We start with a 64-residue minibinder that lays two of its helices against the DNA mismatch repair endonuclease MutH from Myxococcota. Every structure and every verdict on binding here comes from computation rather than experiment.

Here is the target, possibly a single domain of the protein: MIAPPAHLDELLQRARALEGRTLAAVLDSLGLRASTDPLRTKGSAGETIERALGANGGSARVHDFPHLGCELKTIPVTAEGAPLESTYVCTLSLADAETQEWESSWVRAKLARVLWVPLVGAHGVAWQERIVGAPLLWEPSAAQDDVLRGDFDDVVGLIGIGRIEELTAHRGRWLQVRPKARDGSARTIAYGEDNEAIATVPRGFYLRARFTGALLRDASALPD

And here is the starting design: MSFEDAFEIIADRAFLKGRLSQRIYNRLIDGVDVDGDPDDLDLDDDDLRRAFRRVKRLAEDYLR

Folding the sequences together gives this model.
Amino acid sequence: MIAPPAHLDELLQRARALEGRTLAAVLDSLGLRASTDPLRTKGSAGETIERALGANGGSARVHDFPHLGCELKTIPVTAEGAPLESTYVCTLSLADAETQEWESSWVRAKLARVLWVPLVGAHGVAWQERIVGAPLLWEPSAAQDDVLRGDFDDVVGLIGIGRIEELTAHRGRWLQVRPKARDGSARTIAYGEDNEAIATVPRGFYLRARFTGALLRDASALPD
Amino acid sequence: MSFEDAFEIIADRAFLKGRLSQRIYNRLIDGVDVDGDPDDLDLDDDDLRRAFRRVKRLAEDYLR
Repeated sequence: MIAPPAHLDELLQRARALEGRTLAAVLDSLGLRASTDPLRTKGSAGETIERALGANGGSARVHDFPHLGCELKTIPVTAEGAPLESTYVCTLSLADAETQEWESSWVRAKLARVLWVPLVGAHGVAWQERIVGAPLLWEPSAAQDDVLRGDFDDVVGLIGIGRIEELTAHRGRWLQVRPKARDGSARTIAYGEDNEAIATVPRGFYLRARFTGALLRDASALPD
Repeated sequence: MSFEDAFEIIADRAFLKGRLSQRIYNRLIDGVDVDGDPDDLDLDDDDLRRAFRRVKRLAEDYLR
């Protein structure tokens, strides 16, 4: 097990040392072998980078590098650096989200400092064949934080008035809400317009690929 | 309302009704978000292509 990095400069140095290597090569350097289990391939690229960088957190409500307050986000990109997907951030709690303020929210805490690690490869490429790209350490500017706050406030506003069915992926400039279920039977509790308990599909917060694409490729297009 | 917004609304409804797997739903939403024009999406399997065409048609109807 690789020891956690002592500070951000060390974390970034480790991430830069991975640049240009395939995930298979990173696994080999760790003495590990890729899983062949199809149900386990989802997230295996992220786990490989976590291990290589010495991440020691990442459970619910714990940063990937707790002592650095830093999240690790791997993101598949094309050879040109364009994201192939949005980025999952965290679970949305439908039962108590309406009492949350942006400033003290877990979603804000997770987004306060992010190490982005691009993984180069087209759709359909085996995850082990993806190539580690240049890392980006990101902390939102005040203007960026304001956009994220607005997106968050719209979501918690709908929860507060019980309009759970209006929590749809089309909402949000950068931070969106999507159904996120491990399987079709997963349910969680929310409260409808008459404060009645409703069993519904769990939701998660995601960052839109248009935002992460701008961040990785053309940060000057983002408010600063 | 943009086509991308309508597409995302229709895809959400289809998922919640059990008509899309989580994998296909995520691929449709991510594809529209990245490319901006669903007709230009690089769709790599027949199930995904079929779902895309269905959601696209319904989204076009929704905008009418």

The binder's first helix runs past the target's Thr168, Ala169 and His170 and on to Pro179 and Val201. Its second helix crosses the target's Arg178, reaching Glu85, Ser86 and His123 as well as the stretch from Arg208 to Arg210. Each trial makes one mutation in the best design so far, and we keep it only if predicted binding improves.

We begin with Asp5→Thr, in the binder's first helix, where the aspartate only grazes the target's His170. Predicted binding is essentially unchanged. Threonine does rest against His170, but binder Asp33 loses a salt bridge and its backbone hydrogen bonds, so the effects may cancel.

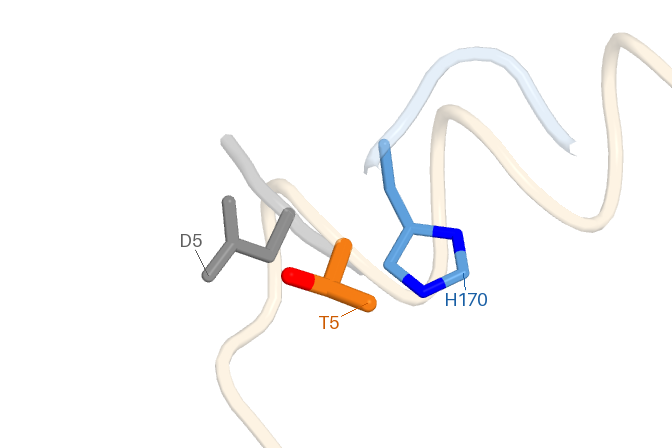
Asp5→Thr beside the target's His170, with the old side chain in gray, the new in orange and the target in blue. Dashes in these pictures mark polar contacts in a single prediction; the discussion ignores those that don't recur across predictions.

Now take Asp33→Met, in the second helix. This aspartate forms salt bridges with the target's Arg208 and Arg210 and hydrogen bonds to the backbone of Ala209 and Arg210. The mutation is expected neither to help nor to hurt. Methionine lies against the target's His170 instead, and binder Glu8 picks up target Ala169. Perhaps that packing makes up for the lost polar contacts.

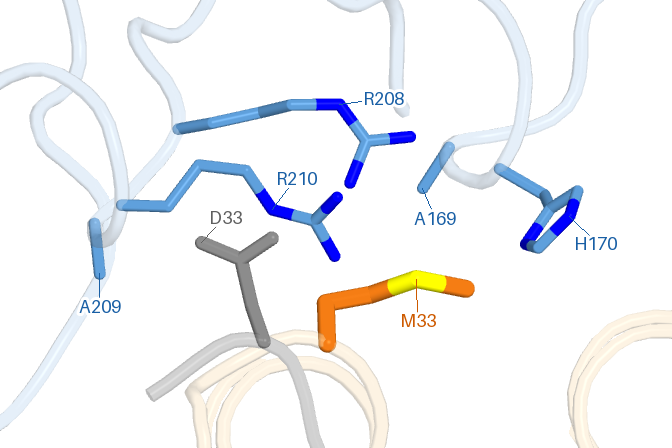
Asp33→Met with the target's His170, Arg208, Ala209 and Arg210.

One turn back along that helix, we try Asp30→Trp. The aspartate pairs with the target's Arg178 and hydrogen bonds to both side chain and backbone of Ser86, while sitting near the like charge of Glu85. Predicted binding is weaker. The variant cannot be placed reliably on the target; plausibly, a bulky ring is no substitute for a small carboxylate in that polar network.

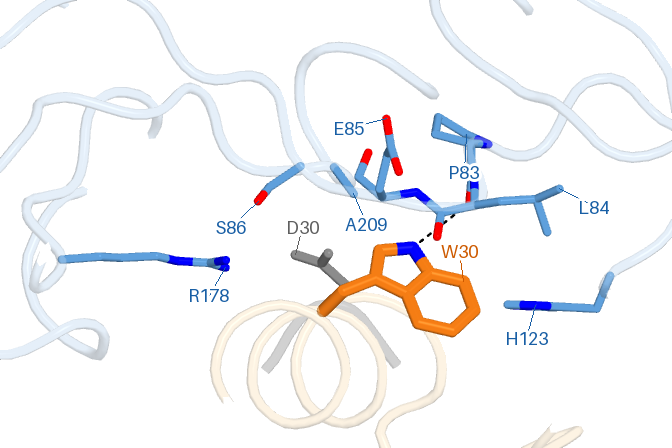
Asp30→Trp among the target's Glu85, Ser86 and Arg178.

Arg27→Glu reverses a charge on the second helix, where arginine leans on the target's His123 and hydrogen bonds to it. This is predicted to impair binding. With no dependable model of the complex, we can only suspect that a shorter, acidic side chain is a poor replacement beside that loop.

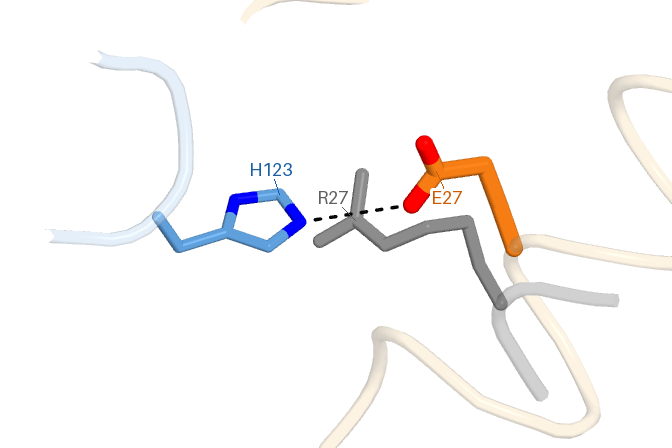
Arg27→Glu next to the target's His123.

With Asp5→Asn, we return to the first-helix aspartate that brushes the target's His170. Predicted binding stays about level. Asparagine makes the same glancing contact, while binder Phe15 gains target Asp183 and binder Asp33 loses a backbone hydrogen bond. Two neutral replacements have made little difference, so this charge seems dispensable.

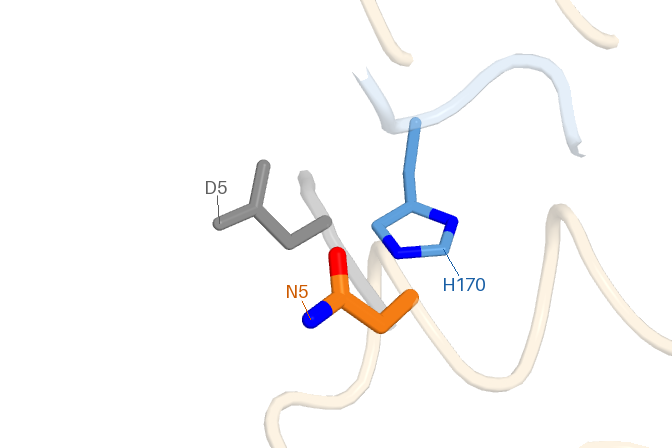
Asp5→Asn near the target's His170.

Tyr25→Val removes a second-helix ring that lies against the target's Arg178 and Pro179. There is no appreciable predicted gain or loss. Valine makes no lasting contact with the target, which suggests that the ring's packing contributes little in this design.

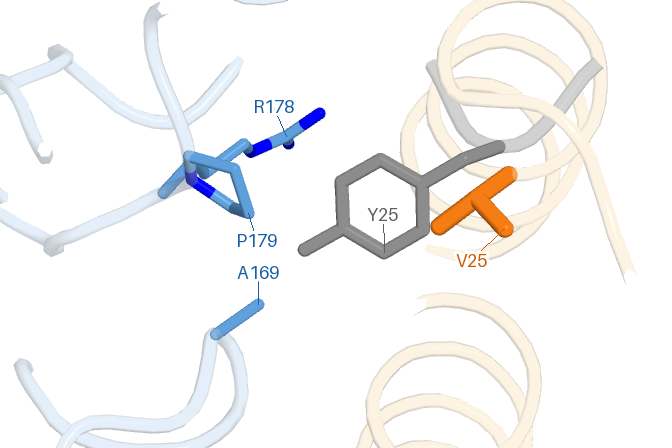
Tyr25→Val with the target's Ala169, Arg178 and Pro179.

Asp30→Asn keeps the shape but removes the charge of the residue that links the target's Ser86 and Arg178. It is expected to hurt, and the binder's placement becomes uncertain. Bulk can hardly be the cause this time. The likelier explanation, covering tryptophan too, is that the site wants a carboxylate to pair with Arg178.

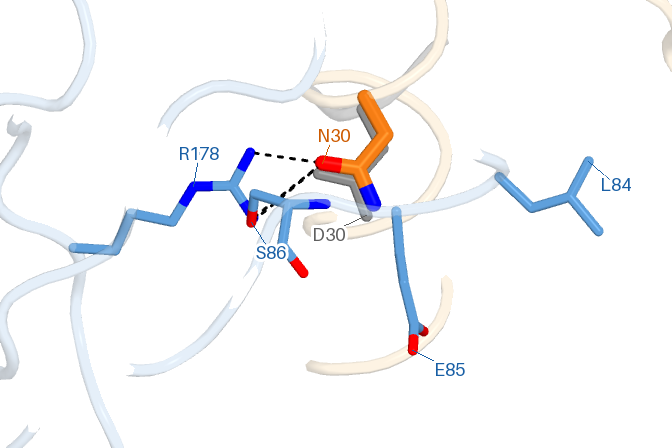
Asp30→Asn amid the target's Glu85, Ser86 and Arg178.

Val34→Phe takes us into the loop after the second helix, where valine touches the target's Ala209. Predicted binding is much the same. The larger ring finds only that same partner. Binder Asp5 and Glu8 gain contacts with target His170 and binder Asp33 loses a backbone hydrogen bond, apparently to little net effect. We are still working from the starting design.

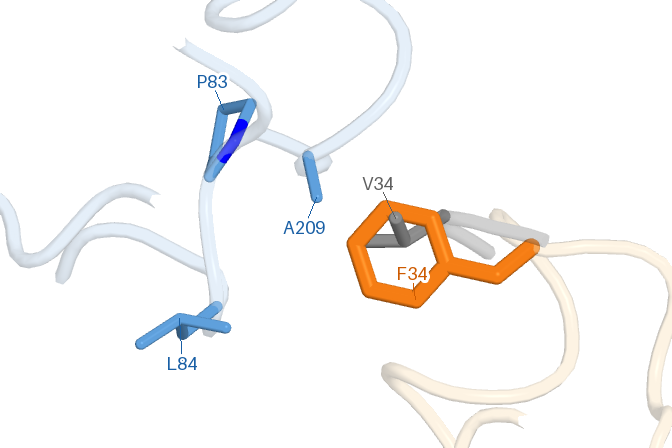
Val34→Phe beside the target's Pro83, Leu84 and Ala209.

Next comes Asp12→His, in the first helix. The aspartate sits against the target's Thr168 and Ala169, with a hydrogen bond to the Ala169 backbone. Predicted binding is stronger, and we keep His12. Histidine meets the target's Pro179, while binder Glu8 gains target Ala169 and binder Phe15 gains target Asp183. Aromatic rings often sit well against proline, which may outweigh the lost hydrogen bonding.

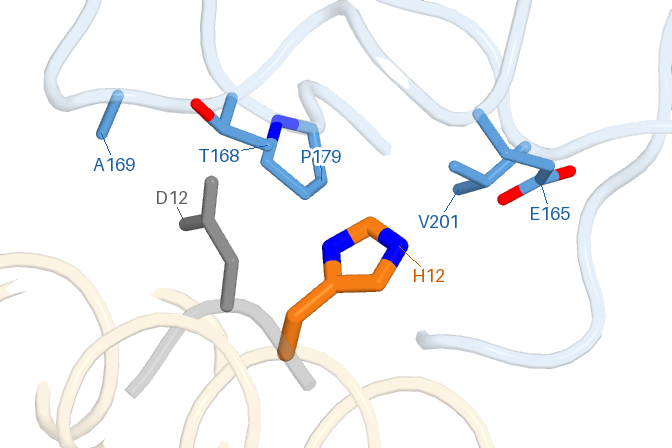
Asp12→His with the target's Thr168, Ala169 and Pro179.

On that background we try Ile29→Glu, where the second-helix isoleucine rests on the target's Arg178. The result is a predicted loss, with no trustworthy arrangement of the two proteins. You might imagine a new salt bridge, but Arg178 already has binder Asp30 as a partner. A second acid may simply crowd that charge while sacrificing nonpolar packing.

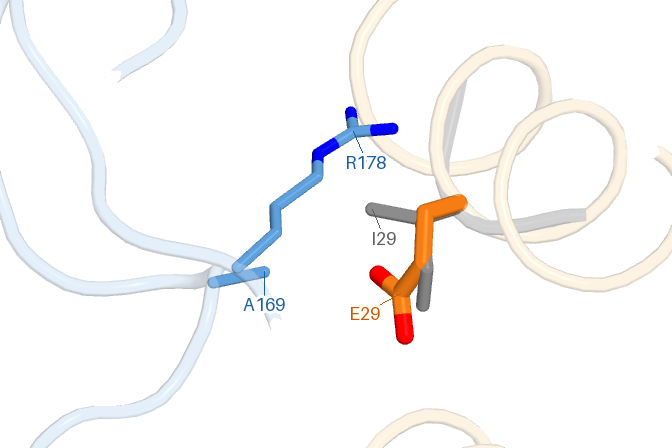
Ile29→Glu alongside the target's Ala169 and Arg178.

Glu8→Gln exchanges an acid for its amide on the first helix, where glutamate touches the target's Ala169 and His170. This is predicted to improve binding, so Gln8 joins His12. Glutamine holds both contacts and adds a hydrogen bond to the His170 backbone, and binder Asp5, Ile29 and Asp33 gain contacts too. An amide can donate hydrogen bonds as well as accept them, which may suit this loop.

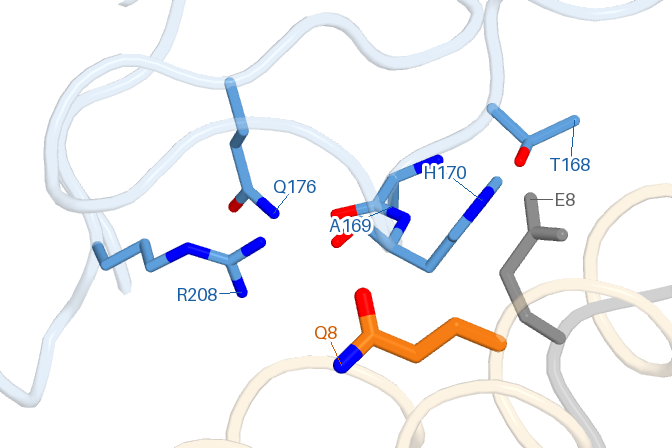
Glu8→Gln with the target's Ala169, His170 and Arg208.

His12→Tyr changes the ring that, in the best design so far, lies against the target's Thr168 and Pro179. Predicted binding is reduced, and histidine stays. Tyrosine keeps Pro179, reaches Val201 and hydrogen bonds to Glu165 and Arg203 on the target. Elsewhere, though, binder Glu4, Ile9 and Tyr25 lose their contacts with target Arg210, His170 and Arg178, respectively. The longer side chain may win its own contacts by shifting the rest of the interface.

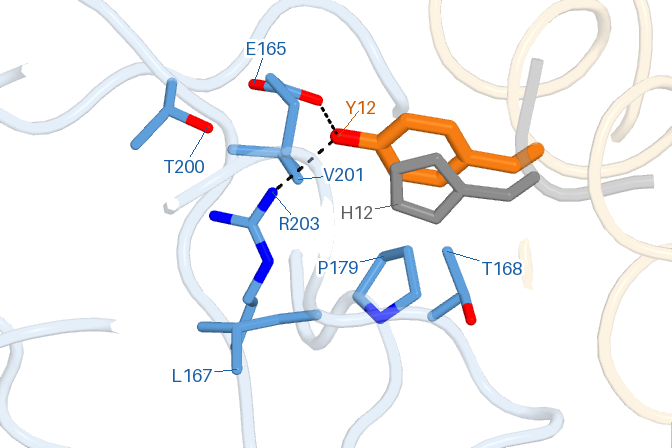
His12→Tyr among the target's Glu165, Pro179, Val201 and Arg203.

Gln8→Asp puts a shorter, charged residue where glutamine touches the target's Ala169 and bonds to the His170 backbone. It is expected to hurt, so we retain glutamine. Aspartate hydrogen bonds to the target's Thr168 and the Ala169 backbone instead, while binder Glu4, Ile9 and Ile29 each lose a contact. Both acids have now fared worse than glutamine, suggesting a preference for a neutral side chain here.

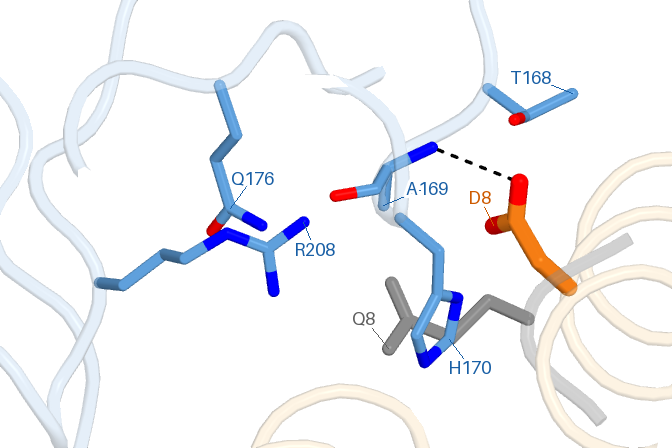
Gln8→Asp beside the target's Thr168, Ala169 and His170.

Asp30→Arg places a positive charge where the aspartate touches the target's Glu85, Ser86 and Arg178. The predicted loss is large, and no reliable binding mode emerges. Any attraction to Glu85 is presumably outweighed by setting a long, positive side chain against Arg178. That fits the other replacements here, which also removed the acid.

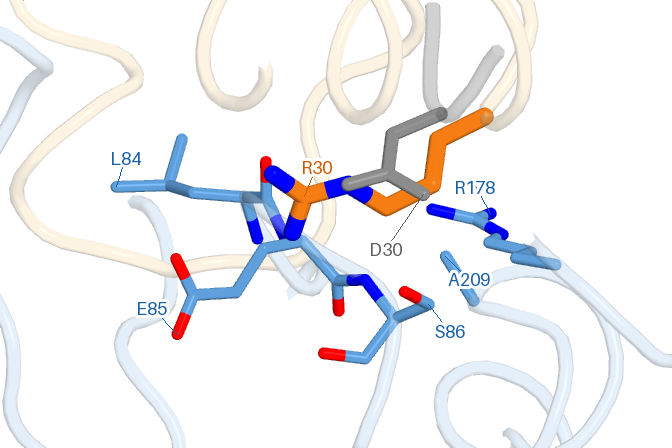
Asp30→Arg, with the variant laid onto the earlier design's pose, near the target's Glu85, Ser86 and Arg178.

Asp42→Tyr moves us to the binder's third helix, where the aspartate has no regular contact with the target. Predicted binding is much stronger, and Tyr42 is carried forward. Yet tyrosine has no such contact either. Binder Asp33 trades a backbone hydrogen bond for packing on target Ala209, binder Glu4 loses its salt bridge and binder Gln8 its backbone hydrogen bond. These contacts do not explain the result; an effect on the binder's own fold is only a guess.

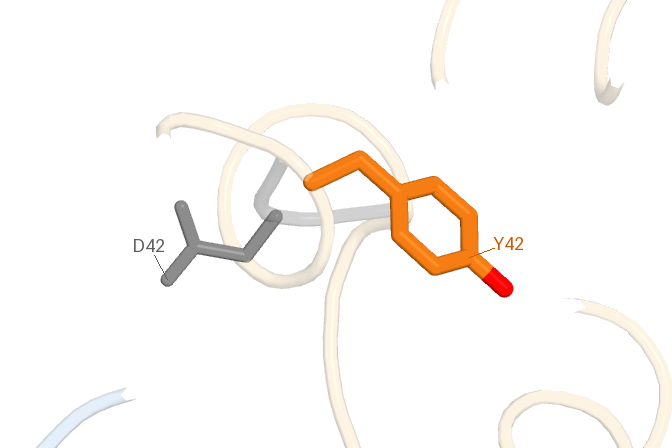
Asp42→Tyr, with the old binder laid onto the new pose and no target residue close enough to draw.

Gln22→Ile puts a branched hydrocarbon on the second helix, where glutamine hydrogen bonds to the backbone of the target's Pro179 and Ala181. We get a predicted gain and keep Ile22. It settles against the target's Arg182, possibly using the nonpolar stem of that side chain. Binder Glu4 recovers its salt bridge and binder Asp33 its backbone hydrogen bond, which may also contribute, although binder Arg27 no longer hydrogen bonds to target His123.

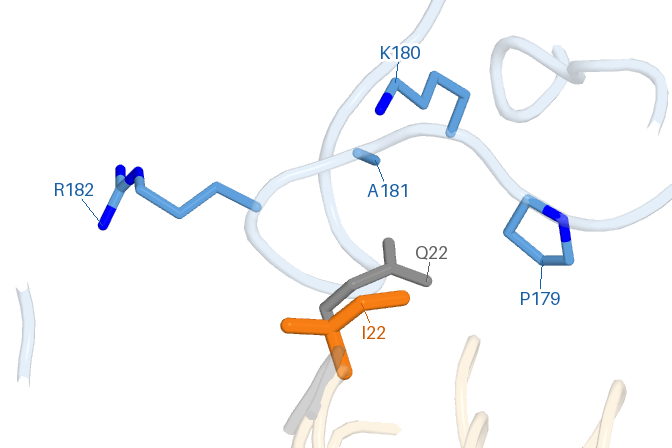
Gln22→Ile with the target's Pro179, Ala181 and Arg182.

That brings us to the best design overall, carrying Glu8→Gln, Asp12→His, Gln22→Ile and Asp42→Tyr. Its predicted binding is far stronger than the starting design's, and its interface is modelled with confidence.

Here is its sequence: MSFEDAFQIIAHRAFLKGRLSIRIYNRLIDGVDVDGDPDDLYLDDDDLRRAFRRVKRLAEDYLR

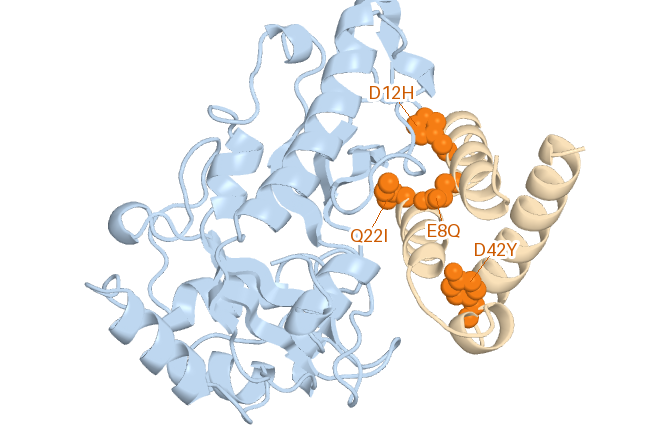
The whole final complex, with the target in pale blue, the binder in pale orange and the side chains that differ from the start as orange spheres.

So what does this target want? On the binder's second helix, the predictions favor aspartate at position 30, joining the target's Ser86 and Arg178; a bulky ring, an amide and especially a positive charge are all expected to hurt. They favor isoleucine at 29 against target Arg178, isoleucine at 22 against target Arg182, and arginine at 27 beside target His123. They argue against glutamate at either 27 or 29.

On the first helix, the predictions favor glutamine over an acid at position 8, beside the target's Ala169 and His170. At position 12, near target Pro179, they prefer histidine's compact ring to aspartate or the longer tyrosine. Binder positions 5, 25, 33 and 34 tolerate the replacements tried, and tyrosine is favored at 42, away from the interface, for reasons we cannot see. Throughout, the predictions caution against judging a side chain by its own contacts alone, since a new hydrogen bond can come with losses across the rest of the interface.